Client: The target is a bacterial DUF433 domain-containing protein: MSAVETYVRNDEHGVMRVGSTRVMLDSVVAAFQRGDSPESILQQYPSLSLEAVYGAITYYLAHRDEVDDYLRRQEQVWDEERARNADKPDPVTERLRLLKQARDRAG

The starting design is a 93-residue minibinder: SLEEKEVKALLKELVNNVKNLPKVDITPKEYGKLVLKSIEGKVGEEEIELLEGMPKEFREIFQQHVKEYKENMDNPKDKKLYKKILKEVIAEQ

This is the structural model for those sequences.
């Protein structure tokens, strides 16, 4: 088993993470695709080491099809969640705002 | 008071709705603490590490909640009251 395989792990929920950190592979790949340098990625995710950033990128390049499919599935889960909530009429913070307005009018 | 009871119910709902988010491993108590620290400007290393492990969609929802919470508390009295109630909600989780 090659050393690059040690930089990416699946957690108990099937989320791909970098090394022993909580940082998602999603985050590193997205930054890489934007053209961010490994040093810039480290600044955005300071719990990583530079070695871990390079390791995650190398893993992605070595497993591109698998990771791209995984990332698409993750995005789809959130797209479905947003669609399910799109017709919600009254988010909690909006209800707090309306309550404050009613109080201010009464007073 | 009745208003305090209504605010408390709404804040309890806000923190508990995190359980319905897909693929996010955070408890209502942890989420409430995260919101409180962000409102107070006291986000530290622990909160940064927690957020680093979250999907961008979660971070966007969280940032919107903090923004809207701040916008609904435009005077010192409401700011103090709502923070007190949020602390009570956190303690009860």
């Amino acid at each position: 088993m090659s050393a690059v395989e040690t930089y990416v792990r699946n957690d108990e929920h099937g989320v791909m993470r970098v090394g022993s950190t909580r940082v998602m592979l999603d985050s590193v790949v997205a930054a890489f695709q934007r053209g961010d340098s490994p040093e810039s990625i480290l600044q955005q995710y300071p719990s990583l080491s530079l070695e871990a950033v390079y390791g995650a990128i190398t893993y992605y390049l070595a497993h591109r099809d698998e990771v791209d499919d995984y990332l698409r599935r993750q995005e789809q889960v959130w797209d479905e969640e947003r669609a399910r909530n799109a017709d919600k009429p009254d988010p909690v913070t909006e209800r707090l705002r309306l309550l404050k307005q009613a109080r201010d009018r009464a007073g | 008071s009745l208003e305090e009871k209504e605010v408390k119910a709404l804040l309890k709902e806000l923190v508990n709705n995190v359980k319905n988010l897909p693929k996010v491993d955070i408890t209502p108590k942890e989420y409430g603490k995260l919101v409180l620290k962000s409102i107070e400007g006291k986000v530290g290393e622990e909160e940064i590490e927690l957020l680093e492990g979250m999907p961008k969609e979660f971070r966007e929802i969280f940032q919107q909640h903090v923004k809207e919470y701040k916008e609904n508390m435009d005077n010192p009295k409401d700011k103090k009251l709502y923070k007190k109630i949020l602390k009570e909600v956190i303690a009860e989780q």

How does it sit?

Consultant: Its first helix lays Leu10, Glu13 and Leu14 against target Val92. Binder Leu21, Pro22, Val24, Pro55, Glu57 and Ile61 gather around target Trp78, and binder Glu52 hydrogen-bonds to target Ser47. Several acidic side chains pair with target Lys100 and Arg103. All structures and binding outcomes here are computed predictions, not lab measurements.

Client: Binder Glu57 rests against target Trp78. Would swapping glutamate 57 to lysine be a gain or a loss?

Consultant: A predicted loss, with no reliable pose to inspect. Positive charge may be unwelcome near target Arg82. The start remains our working design, the one each round builds on.

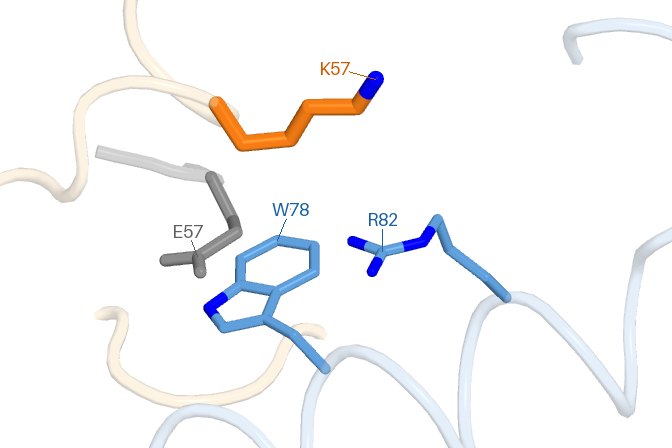
Glutamate 57 to lysine near target Trp78 and Arg82, with the old side chain gray, the new one orange and target residues blue. Here and below, any dashes link polar atoms that lie close in one sampled model; the description keeps to bonds found in a majority of the models.

Client: Binder Leu10 touches target Val92, Arg95 and Leu96, and binder Asn72 touches target Arg97. Leucine 10 to glutamine with asparagine 72 to tryptophan: good idea or bad?

Consultant: Bad idea; predicted binding drops, so neither stays. The binder cannot be placed with confidence. Glutamine may suit that greasy patch poorly, or tryptophan may crowd its neighbors, but the effects aren't separated.

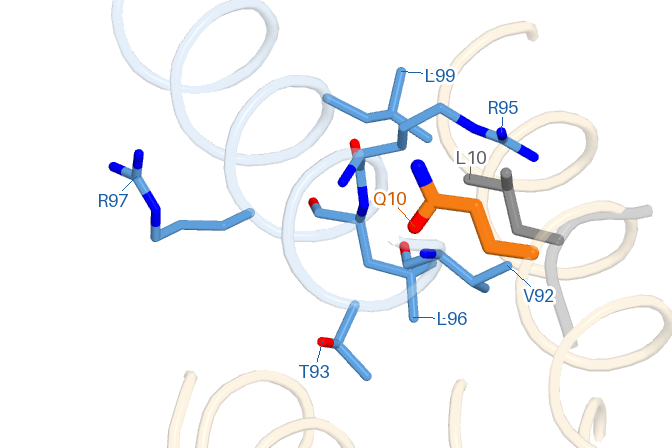
Leucine 10 to glutamine, overlaid on the earlier pose beside target Val92, Arg95 and Leu96.

Client: Binder Glu3 forms a salt bridge with target Arg103, and binder Leu21 lies against target Trp78. Which binds more tightly, the working design or a variant with glutamate 3 to tyrosine and leucine 21 to lysine?

Consultant: The variant is predicted to, and it becomes the working design. Tyr3 lies along target Leu99, Lys100 and Arg103, while Lys21 pairs with target Glu81. In the same loop, binder Lys23 now meets target Val15, and binder Asp25 pairs with target Arg22. The broad ring and the new charge pairs could both help, so neither swap gets sole credit.

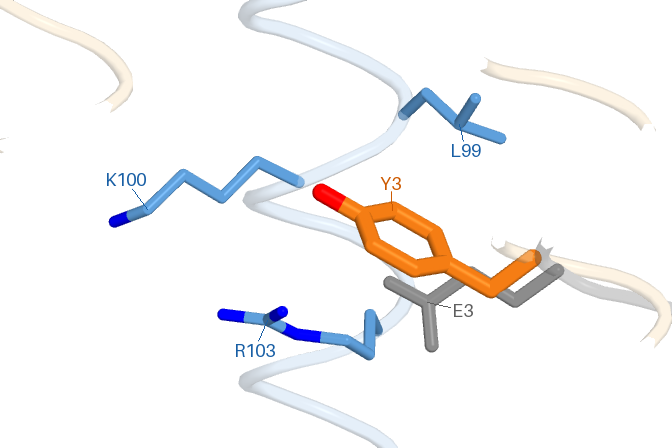
Glutamate 3 to tyrosine, with target Leu99, Lys100 and Arg103.

Client: Arg59, in the binder's fourth helix, grazes target Ser27 and Tyr45. Is arginine 59 to lysine predicted to be an improvement?

Consultant: No, roughly equal, so arginine stays. Lysine makes no lasting contact, which suggests those glancing touches contribute little.

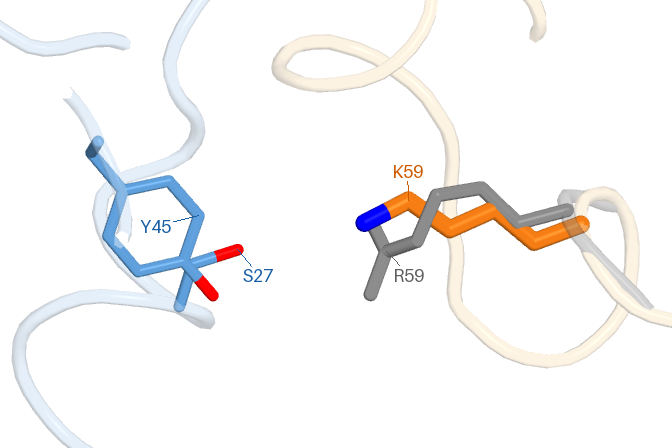
Arginine 59 to lysine, with target Ser27 and Tyr45.

Client: Further along that helix, His65 sits against target Thr93. Is histidine 65 to aspartate likely to harm binding?

Consultant: Yes, likely very harmful, and we keep histidine. No dependable pose emerges. One possibility is that a charged carboxylate is costly to shield from water here without a positive partner.

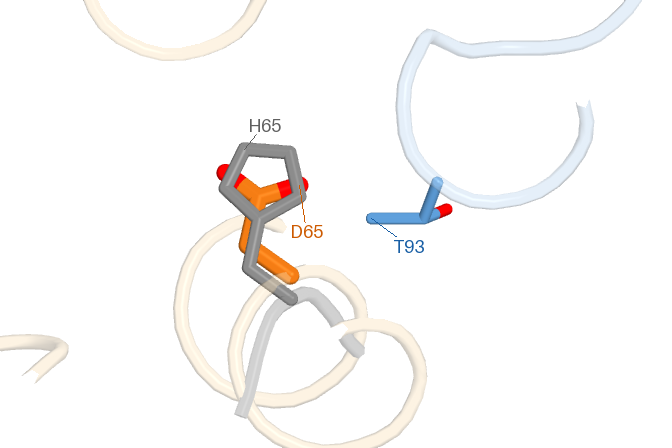
Histidine 65 to aspartate, overlaid on the earlier pose beside target Thr93.

Client: Binder Tyr3 covers target Leu99, Lys100 and Arg103. Binder Glu68 touches target Thr93 and pairs with target Arg97. Would tyrosine 3 to isoleucine with glutamate 68 to lysine be a gain or a loss?

Consultant: A large predicted loss, so both are dropped. The binder's placement is uncertain. Lysine may turn attraction to target Arg97 into repulsion, and isoleucine lacks the ring's reach; either or both could be responsible.

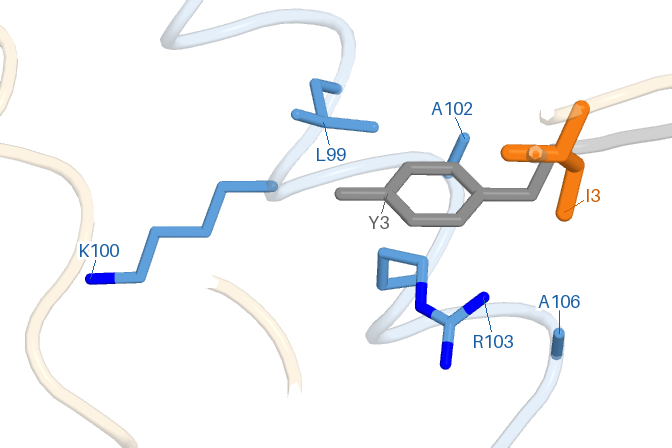
Tyrosine 3 to isoleucine, with target Leu99, Lys100 and Arg103.

Client: The binder's loop residue Lys23 touches target Val15. Lysine 23 to phenylalanine: good idea or bad?

Consultant: Good idea; predicted affinity rises, and the swap joins the working design. Phe23 keeps target Val15 and adds Gln74, Val77 and Trp78, although binder Val24 loses its contact with that tryptophan. This largely nonpolar patch probably prefers a hydrophobic side chain to a charged one.

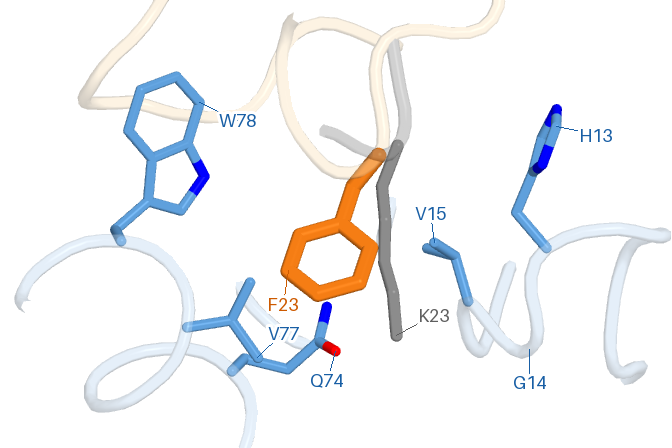
Lysine 23 to phenylalanine, with target Val15, Gln74, Val77 and Trp78.

Client: Binder His65 now only brushes target Thr93. Compare histidine 65 to threonine with the working design: which binds more tightly?

Consultant: Neither; they look equivalent in the predictions, and histidine stays. Threonine brushes the same residue. Histidine itself thus seems dispensable, and aspartate's trouble more plausibly comes from its charge.

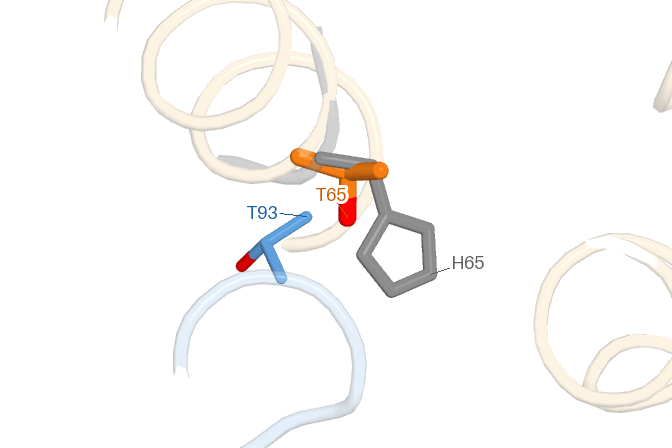
Histidine 65 to threonine, with target Thr93.

Client: Tyr69, in the binder's fourth helix, has no consistent contact with the target. Is tyrosine 69 to leucine predicted to be an improvement?

Consultant: Yes, an improvement, and it carries forward. Leu69 just reaches target Leu96, and binder Lys21 settles against target Trp78. Meanwhile, binder Leu10 loses target Leu99, and binder Asp78 loses a salt bridge to target Lys100. These contacts don't clearly explain the gain; perhaps the smaller side chain lets the helices seat better.

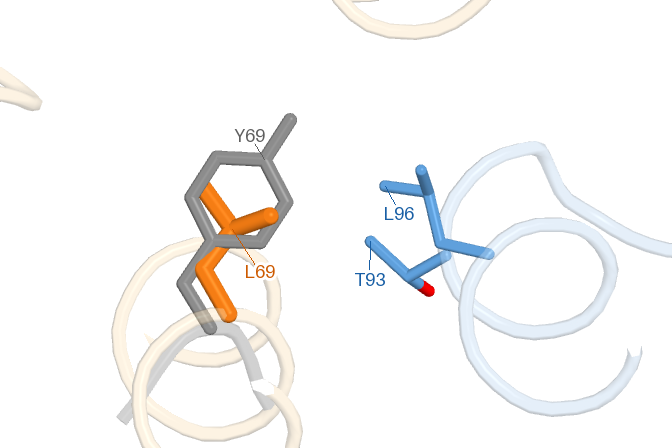
Tyrosine 69 to leucine, with target Thr93 and Leu96.

Client: Glu52, in the binder's third helix, touches target Val23, Tyr45 and Ser47, hydrogen-bonding to that serine's backbone and side chain. Would glutamate 52 to leucine be a gain or a loss?

Consultant: A predicted loss, so glutamate stays. Leucine retains only target Tyr45. Contacts shift elsewhere, including new ones to target Asp90, but they apparently cannot replace the hydrogen bonds that a hydrocarbon side chain gives up.

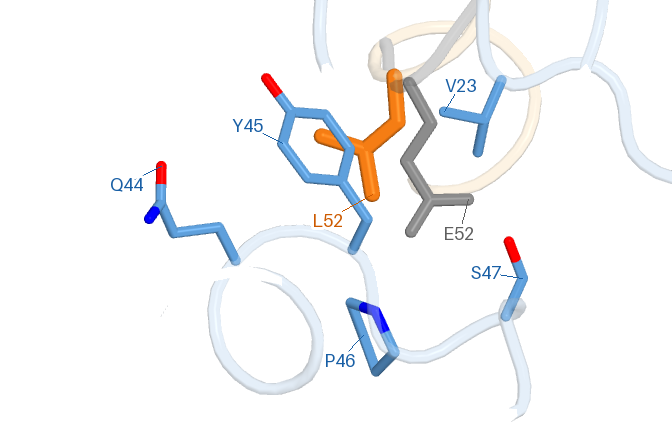
Glutamate 52 to leucine, with target Val23, Tyr45 and Ser47.

Client: Binder Ile61 leans on target Trp78, and binder Asp74 pairs with target Lys100. Isoleucine 61 to tryptophan with aspartate 74 to tyrosine: good idea or bad?

Consultant: Bad idea; modelled binding drops, and neither is kept. Neither ring finds a stable contact. Binder Asp78 picks up target Lys100, but binder Asp25 lets go of target Arg22. Excess bulk or lost charge pairing could be the cause, and this round can't distinguish them.

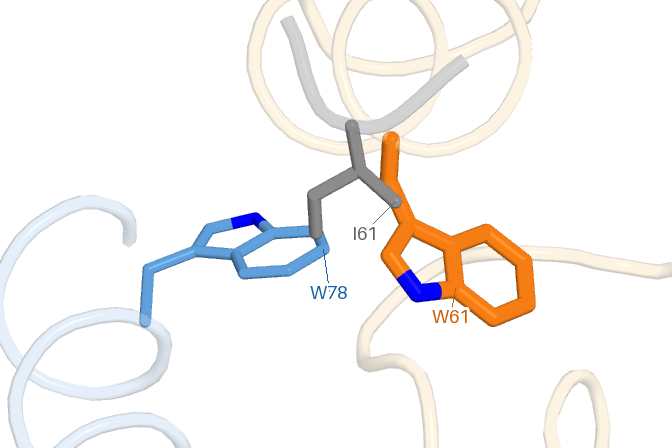
Isoleucine 61 to tryptophan, with target Trp78.

Client: Binder Asn72 now lies against target Leu96 and Lys100. Which binds more tightly, asparagine 72 to isoleucine or the working design?

Consultant: Neither; predicted binding is about level, so asparagine stays. Isoleucine keeps both neighbors, and its backbone hydrogen-bonds to target Arg103. Other contacts form, but binder Tyr3 loses that arginine and binder Ile61 loses target Trp78, so the changes may cancel.

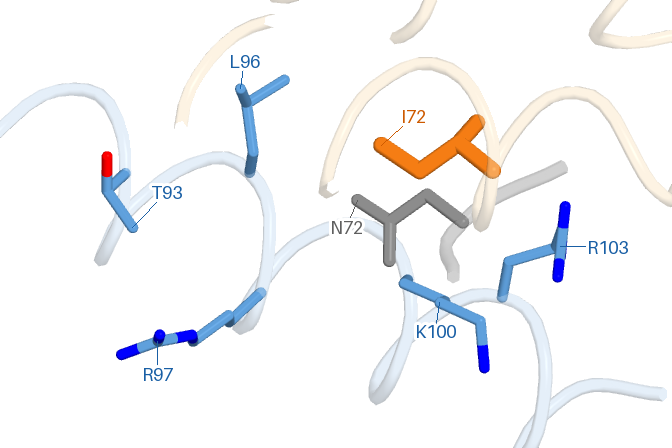
Asparagine 72 to isoleucine, with target Leu96, Lys100 and Arg103.

Client: Binder Phe23 spans target Val15, Gln74, Val77 and Trp78, and binder Phe58 also meets that tryptophan. Is phenylalanine 23 to valine with phenylalanine 58 to methionine predicted to be an improvement?

Consultant: No, roughly equal, and both phenylalanines stay. Val23 touches only target Val15. Met58 keeps target Trp78, while binder Ile61 loses it. Being nonpolar may matter more at position 23 than having a ring, though methionine could be compensating.

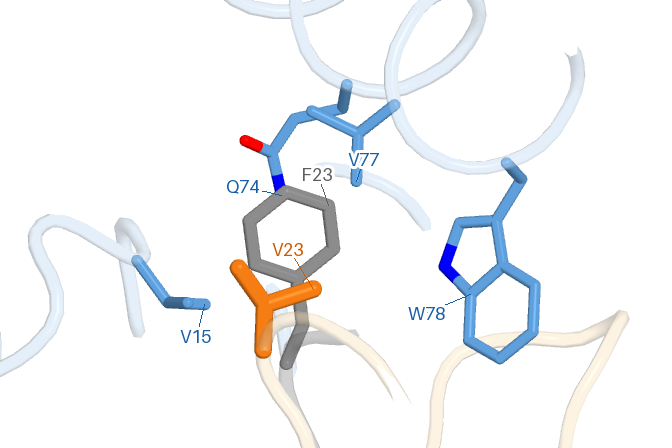
Phenylalanine 23 to valine, with target Val15, Gln74, Val77 and Trp78.

Client: Binder Asp25 holds target Arg22 through a salt bridge and a backbone hydrogen bond, but lies near the target's acidic Asp11 and Glu12. Binder Arg59 skims target Ser27 and Tyr45. Is aspartate 25 to lysine with arginine 59 to tyrosine likely to be harmful?

Consultant: No, likely neutral, and the working design stands. Lys25 pairs with target Glu12, touches target Arg17 and keeps the backbone bond, while Tyr59 has no persistent partner. The target offers both charges here, so one salt bridge may simply replace another.

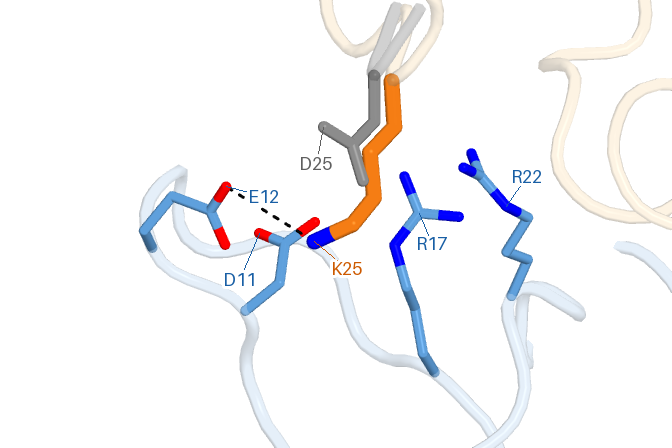
Aspartate 25 to lysine, with target Asp11, Glu12, Arg17 and Arg22.

Client: Leu50, in the binder's third helix, scarcely reaches target Arg22. Would leucine 50 to phenylalanine be a gain or a loss?

Consultant: A predicted loss, so leucine stays. The ring presses against target Arg22, but binder Asp25 loses both its bonds to that arginine, and binder Glu52 fits less closely against target Ser47. The added bulk seems to displace more useful interactions.

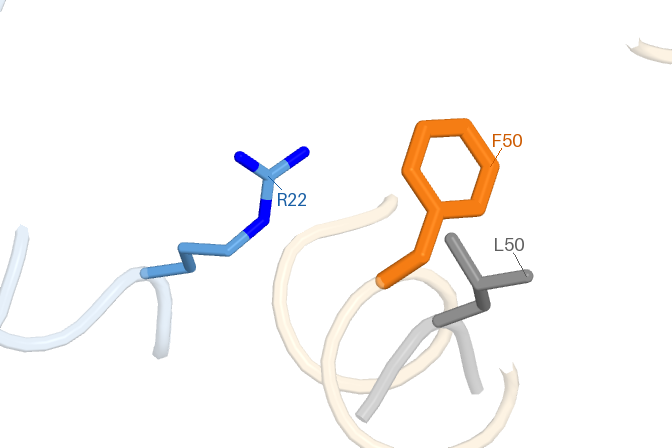
Leucine 50 to phenylalanine, with target Arg22.

Client: The binder's loop residue Pro22 nestles against target Val77, Trp78 and Glu81. Proline 22 to leucine: good idea or bad?

Consultant: Bad idea; expected binding drops, and we keep proline. Leucine only grazes target Trp78, and binder Lys21 and Ile61 both come away from it. Proline's compact, rigid ring probably shapes the loop to fit.

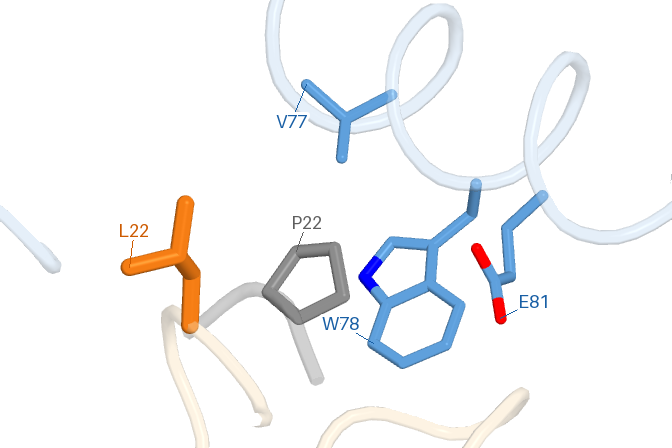
Proline 22 to leucine, with target Val77, Trp78 and Glu81.

Client: With Pro22 still on that patch, compare proline 22 to tyrosine with the working design: which binds more tightly?

Consultant: The working design, by a wide predicted margin, so it stands. Tyrosine hardly meets target Trp78. Binder Lys21 loses target Trp78 and Glu81, and binder Phe23 loses target Val15. As with leucine, a larger side chain without proline's backbone constraint appears to unsettle the loop.

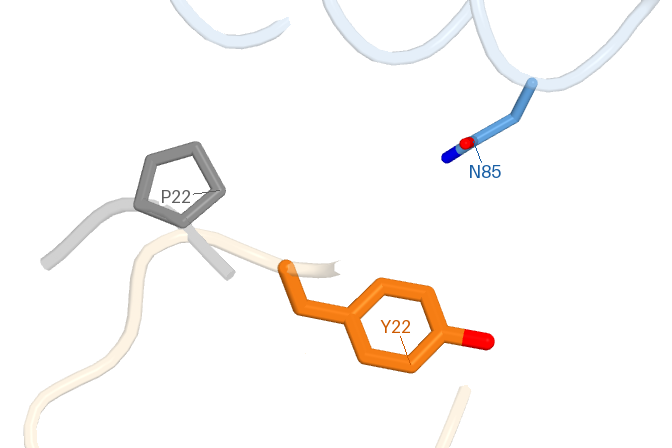
Proline 22 to tyrosine near target Asn85, with the old binder overlaid on the new pose.

Client: Which design ranks highest overall?

Consultant: The one combining glutamate 3 to tyrosine, leucine 21 to lysine, lysine 23 to phenylalanine and tyrosine 69 to leucine. It ranks far above the start, with a confidently predicted interface.

Its sequence is: SLYEKEVKALLKELVNNVKNKPFVDITPKEYGKLVLKSIEGKVGEEEIELLEGMPKEFREIFQQHVKELKENMDNPKDKKLYKKILKEVIAEQ

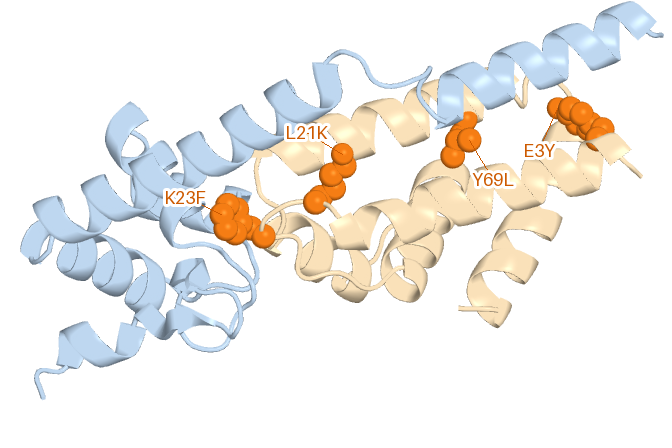
The whole final complex, with the target pale blue, the binder pale orange and side chains that differ from the start as orange spheres.

Client: What does this target want from a binder?

Consultant: The predictions favor a snug enclosure of target Trp78, made by binder positions 21 to 23, Pro55, Glu57, Phe58 and Ile61. They prefer proline at 22 and a nonpolar residue at 23, with Lys21 reaching target Glu81.

Along the target helix from Val92 to Arg103, the favored design uses hydrophobic Leu10 and Leu14, leucine rather than tyrosine at 69, and Tyr3, whose benefit is seen only together with Lys21. Binder Glu13, Asp74 and Asp78 answer that helix's positive charges. Elsewhere, the predictions favor Glu52 as a hydrogen-bond partner for target Ser47.

Binder positions 25, 59 and 72 look more tolerant. The predictions argue against lysine at 57, aspartate at 65, phenylalanine at 50, leucine at 52 and bulky replacements for Pro22. Glutamine at 10, isoleucine at 3, lysine at 68, tryptophan at 61 or 72 and tyrosine at 74 are also suspect, though each appears only in a paired swap.